Side-chain requirements for a nanobody directed at RecX

The target was the regulatory protein RecX of Legionella quinlivanii: MSKAFDSALRLLARREHGANELAQKLAHKGFERLDIENAVDKCQQLNYQSDERFIASFCRQRIGQGYGPQRIIQELQLKGLAKDLILEIINEQNLSWETLAREVIQKKFRQIEEQDFVARQKQQRFLQNRGFSFEIINKLFKQ

The starting binder was a nanobody (VHH): QVQLQESGGGLVQPGGSLRLSCAASGTISSRLLMGWYRQAPGKERELVASIYGTVLPKYAESVEGRFTISRDNVKNTLYLQMNSLKPEDTAMYYCRDTRSGSWGQGTQVTVSS

Co-folded model of the target and the binder:
Amino acid sequence: MSKAFDSALRLLARREHGANELAQKLAHKGFERLDIENAVDKCQQLNYQSDERFIASFCRQRIGQGYGPQRIIQELQLKGLAKDLILEIINEQNLSWETLAREVIQKKFRQIEEQDFVARQKQQRFLQNRGFSFEIINKLFKQ
Amino acid sequence: QVQLQESGGGLVQPGGSLRLSCAASGTISSRLLMGWYRQAPGKERELVASIYGTVLPKYAESVEGRFTISRDNVKNTLYLQMNSLKPEDTAMYYCRDTRSGSWGQGTQVTVSS
């Protein structure tokens, strides 16, 4: 097996990687392009590398850090993942973004503010900055 | 199914520049290996430039130093910046996703004084 393939396996053993990220790391290690192409292709053929698993894993990590879907999608696009694939995999997770936004508010503020206009706006801005959509925020604060 | 659409071709004088774009849609797979090909009248389609991921470009010898291939992952768009154009660069230019084998419909580049 090539040294590039062995290096790719060590990287994937630590965590999931997108194919573009894996290729970039192998390039930084100084492997030649053909060796990188063959190594990544083989990892994909053997299902050791999966963009789909990486998207799911990244999404779970960022949710645990309190981020919403707009932020997560943007970050994954920057990492070289196609938007259509990102949306498909995220939708397959069957997530309630309203429930997750509620959990984020409860962690930061202890409870959702429904009566105090100023406090409510502060919570809404916080969720917006975390990448939750207007539609999700409105659902959470209805009434 | 990957759908590819090229744009940016046109008529330009020798020494001029053009930037070709290839918009990709309808794929759920990574598009790791993409490239630009060209076909002049009466000739076979030839590789002009390819890129693996976002950082590993390769070029045909005839265009090296004059053309630059790049990708914008947010826009899902492949680019070919063509500088110092020569009449020999006159051709129909095609975008290709190597994994799917998909081709675009092409954009004409004509370099003429």

The site lay mainly on the target's helices, across A19 to A27, R33 to Q44, D51 and Q77 to E88, the last stretch including a short loop. The nanobody met it with CDR2, parts of CDR1 and CDR3, and some framework residues. Residues are numbered sequentially along each chain, without an antibody numbering scheme. Every structure and outcome below was computed, and none was measured. Each round edited the nanobody and was judged against the template, the best design up to that point.

Round 1. Together, G26→A, Y52→R, K58→T and R99→A were expected to hurt binding severely. No reliable pose emerged. In the template, Y52 had packed against the target's A23, R33 and E37, while R99 paired with its D41 and hydrogen-bonded to its Q44. Losing the ring or the salt bridge could have been costly, but the edits were not separated.

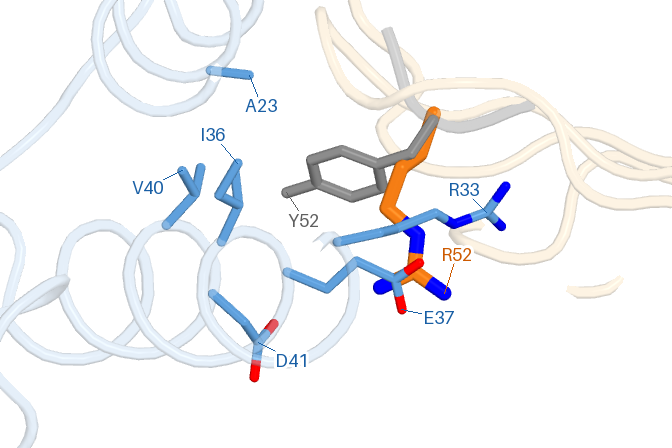
Y52→R overlaid on the earlier pose near target A23, R33, E37 and V40, with the old side chain gray, the new one orange and target residues blue. Dashes in these pictures mark polar contacts in a single prediction; the discussion ignores those that don't recur across predictions.

Round 2. The combination of G53→D, L56→G, K58→Y and R99→G was also expected to hurt greatly, and could not be placed with confidence. Glycine offered nothing to replace the packing of L56 on the target's R33 and I36, or the charge of R99. Either loss may have contributed.

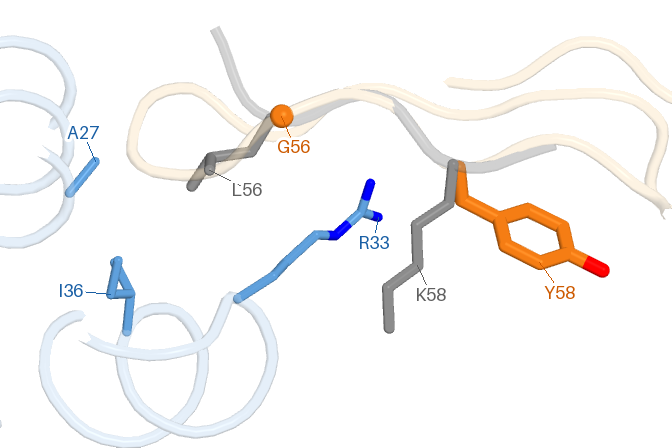
L56→G and K58→Y overlaid on the earlier pose, with target A27, R33 and I36.

Round 3. G53→V alone was expected to hurt. Where glycine had only grazed the target's N20, valine packed on N20 and A23, and the binder's S30 gained a hydrogen bond to target D51. However, S50 and T54 lost their backbone hydrogen bonds to target R33 and N20, and R99 lost its salt bridge. The added bulk apparently disturbed the fit elsewhere.

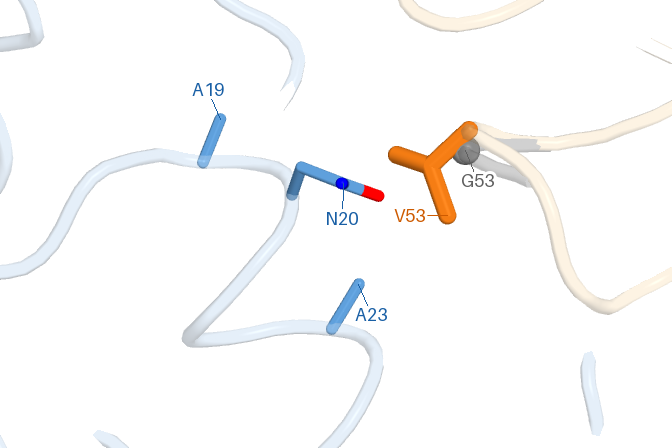
G53→V beside target A19, N20 and A23.

Round 4. L33→S, Y52→F, V55→F and K58→E were jointly expected to help, and the variant became the template. F52 kept the tyrosine's contacts and added the target's V40. F55 spread across target A23, Q24 and A27, where valine had reached only Q24. E58 lay against target R33 as lysine had, now with a complementary charge, while the binder's S33 made no steady contact and its T54 lost a hydrogen bond to Q24. Broader nonpolar packing was a plausible cause, though no single edit could be credited.

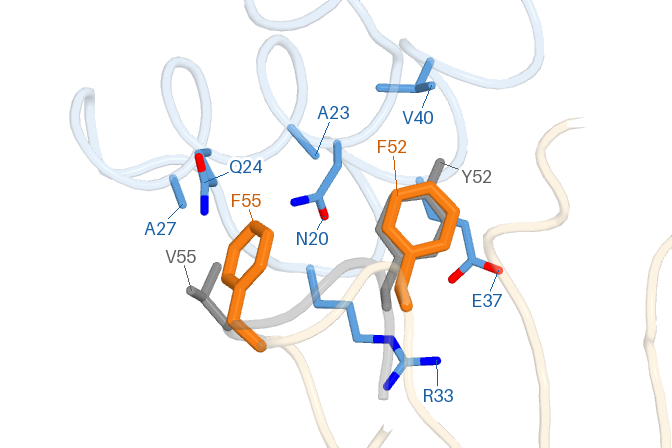
Y52→F and V55→F among target A23, Q24, A27, R33, E37 and V40.

Round 5. On its own, S50→L was expected to hurt badly. Serine had hydrogen-bonded to the target's R33 through both backbone and side chain, and with leucine no dependable pose was found. The position seemed to need a small hydroxyl-bearing residue.

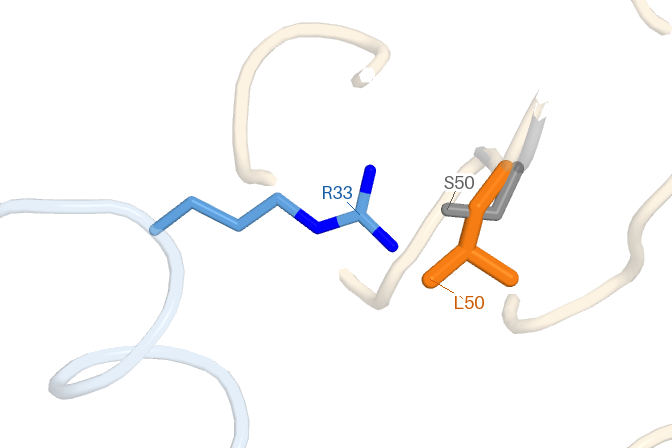
S50→L overlaid on the earlier pose beside target R33.

Round 6. G26→F, L32→V, S50→D and P57→K were expected to hurt heavily as a set, and left the binding mode unresolved. L32 had packed on the target's A19 and N20, whereas G26 and P57 had been peripheral. Aspartate might have seemed a natural partner for target R33, but it displaced the hydrogen-bonding serine, and its own effect was hidden among the other edits.

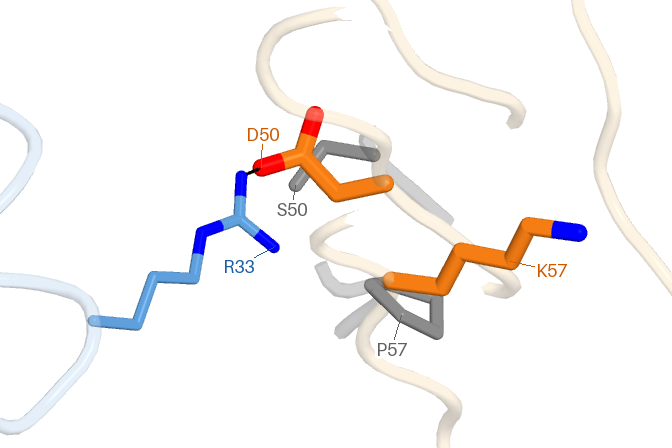
S50→D and P57→K with target R33.

Round 7. The binder edit S33→N was expected to make little difference, and was not kept. Serine had no steady partner, and asparagine only brushed the target's R33 and E37, probably too lightly to matter.

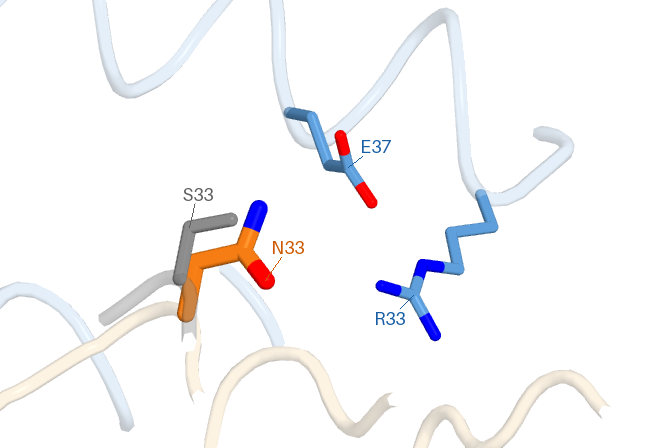
The binder's S33→N near target R33 and E37.

Round 8. Four CDR1 edits, T27→I, I28→Q, S29→N and S33→D, were expected to hurt sharply. The variant had no trustworthy pose, yet of the original residues only I28 had touched the target, and then only faintly at L85. The contacts did not explain the result, although a change in loop shape was possible.

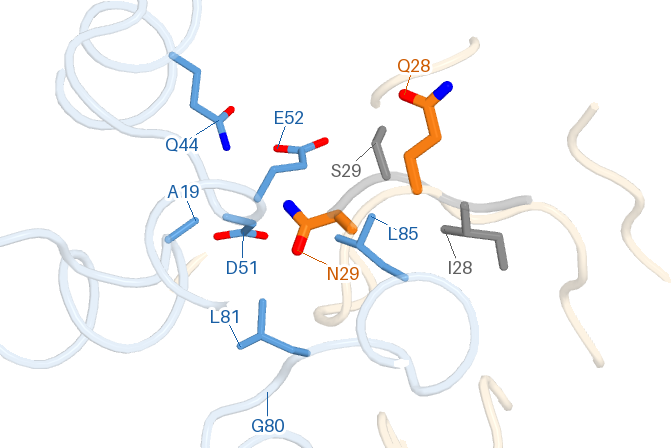
I28→Q and S29→N overlaid on the earlier pose, with target residues including A19, D51, L81 and L85.

Round 9. I28→T, S30→L, L32→F and S33→P, again in CDR1, were expected to hurt greatly, with no convincing complex predicted. Leucine could not reproduce the hydrogen bond from S30 to the target's D51. Phenylalanine may also have crowded target A19 and N20, where L32 had rested, and proline may have strained the backbone.

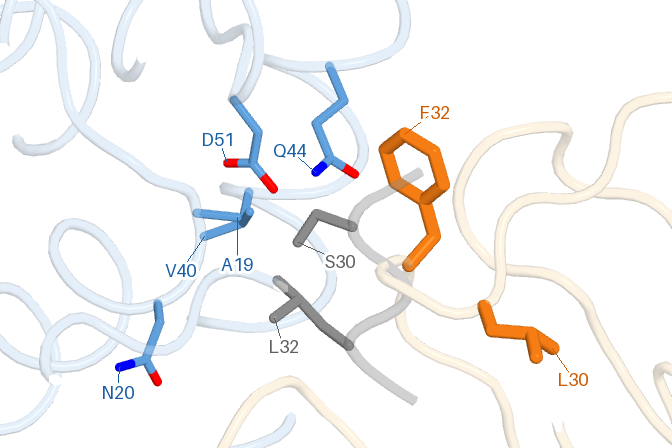
L32→F and S30→L with target A19, N20, V40, Q44 and D51.

Round 10. The single edit P57→T was expected to help, and was carried forward. Both residues made only glancing contact with the target's R33, so the differences lay elsewhere. The binder's R31 gained a salt bridge to target D84, and T54 gained a hydrogen bond and packing at target N20, although F52 slipped off A23. Removing proline's backbone constraint may have let CDR2 settle differently.

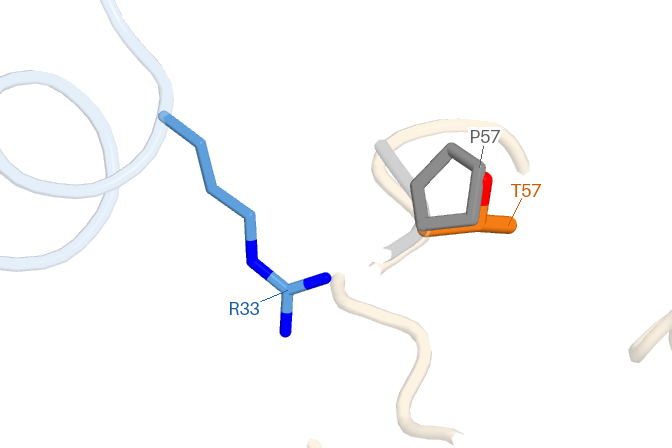
P57→T near target R33.

Round 11. G53→V, tried on the new template, was now expected to help and was kept. Valine packed on the target's A19 as well as N20 and A23, and the binder's S33 gained a hydrogen bond to target E37. None of the losses of round 3 recurred. The intervening edits had presumably reshaped the surroundings enough to accommodate a branched side chain.

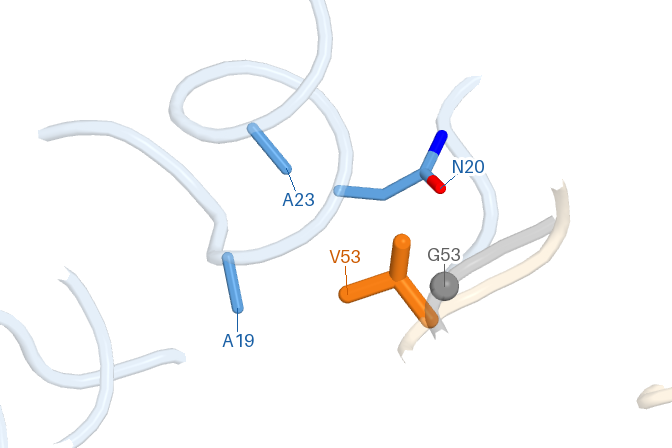
G53→V with target A19, N20 and A23.

Round 12. S30→Y, T54→L, F55→N and R99→S were expected to hurt severely, and no pose could be assigned reliably. All four replaced residues had been engaged: S30 with the target's D51, T54 with N20, F55 with A23, Q24 and A27, and R99 with D41 and Q44. The damage could not be apportioned among them.

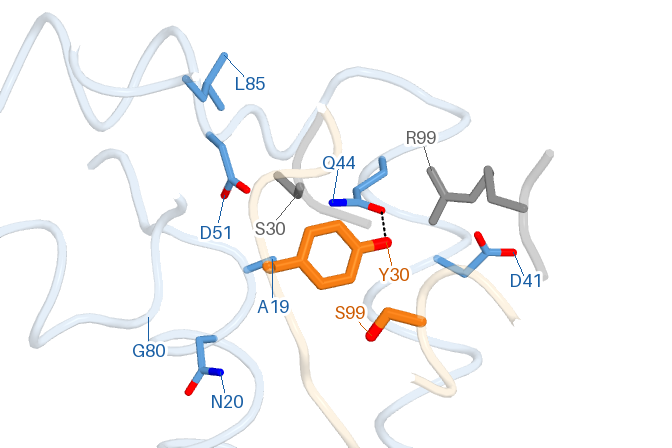
S30→Y and R99→S with target residues including D41, Q44 and D51.

Round 13. By itself, F52→T was expected to hurt greatly. The ring had packed on the target's E37 and V40, and without it the complex was no longer confidently predicted. Since tyrosine had also served here, threonine was probably too short to cover this surface.

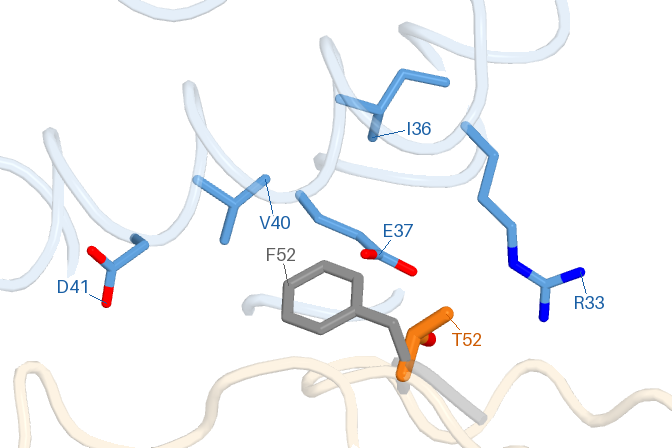
F52→T with target R33, I36, E37, V40 and D41.

Round 14. F55→Y was expected to hurt markedly, despite adding only a hydroxyl. Tyrosine hydrogen-bonded to the target's backbone at A23 and Q24 and still packed on Q24, but gave up the packing on A23 and A27. The binder's N73 also lost its packing on target A82. The new polar contacts seemed a poor exchange for close contact with the two alanines.

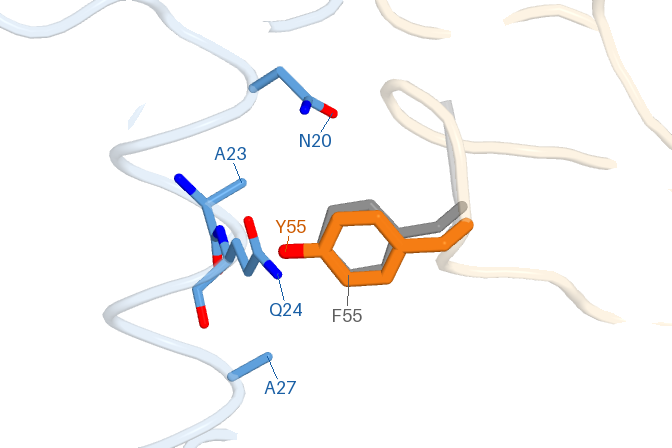
F55→Y against target N20, A23, Q24 and A27.

Round 15. Even the polar edit S50→N was expected to hurt badly, giving no credible pose. Asparagine can form hydrogen bonds, but its larger amide probably could not match serine's geometry against the target's R33. This agreed with the earlier results for leucine and, less directly, aspartate.

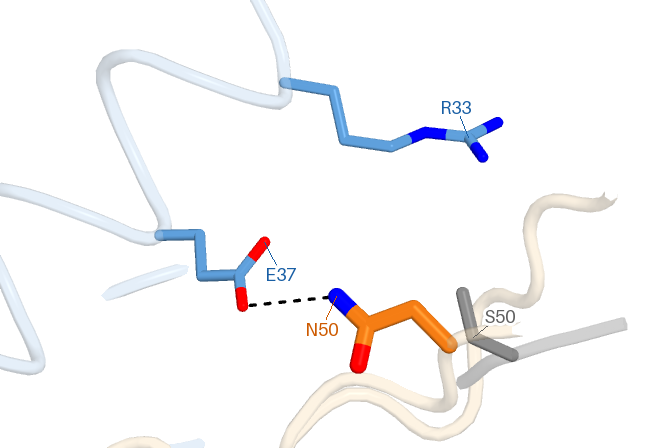
S50→N overlaid on the earlier pose, with target R33 and E37.

Round 16. I28→K, L56→Y, T57→E and E58→Y were together expected to hurt greatly, and the pose was again uncertain. I28 had by now been packing on the target's D84, L85 and E88, and L56 on its R33 and I36, while T57 and E58 were marginal. Disturbing either aliphatic contact was a possible cause.

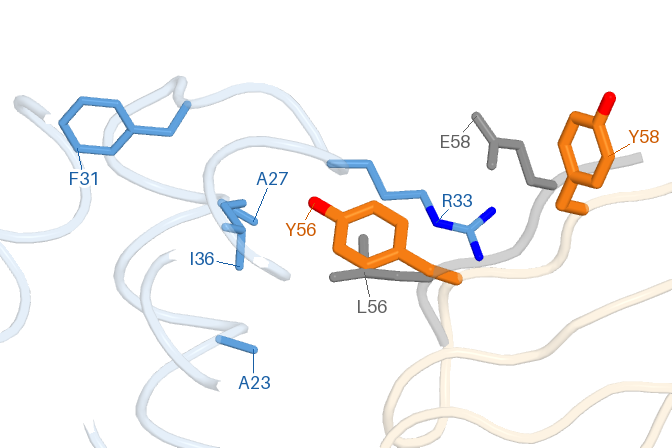
L56→Y and E58→Y overlaid on the earlier pose, with target A23, A27, F31, R33 and I36.

The best design was that of round 11, carrying L33→S, Y52→F, G53→V, V55→F, P57→T and K58→E. Its interface was confidently modelled, and it was predicted to bind far better than the starting nanobody.

Its sequence was: QVQLQESGGGLVQPGGSLRLSCAASGTISSRLSMGWYRQAPGKERELVASIFVTFLTEYAESVEGRFTISRDNVKNTLYLQMNSLKPEDTAMYYCRDTRSGSWGQGTQVTVSS

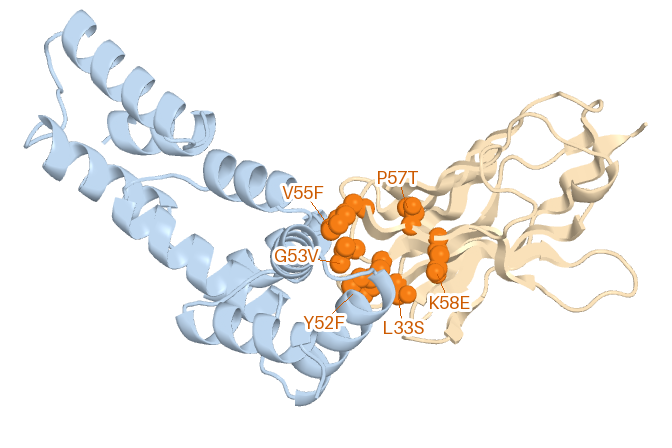
The final complex, with the target pale blue, the binder pale orange and side chains differing from the start as orange spheres.

The predictions favored an interface centered on CDR2. Single edits supported serine at binder position 50 to hydrogen-bond with target R33, an aromatic ring at 52 over target E37 and V40, and phenylalanine at 55 over target A23, Q24 and A27. Threonine was preferred to proline at 57. Valine at 53 covered target A19, N20 and A23, but was favorable only after the other edits were in place.

Further contacts appeared worth keeping, though none was tested alone. The binder's L56, L32 and I28 supplied aliphatic packing on target I36, A19 and L85, and the hydroxyls of T54 and S30 suited target N20 and D51. Its R99 and R31 paired with the acidic D41 and D84, while framework N73 and N76 hydrogen-bonded to the target between G80 and D84. The predictions argued against a larger residue at 50, a small one at 52, an added hydroxyl on the ring at 55, and replacing several established contacts at once.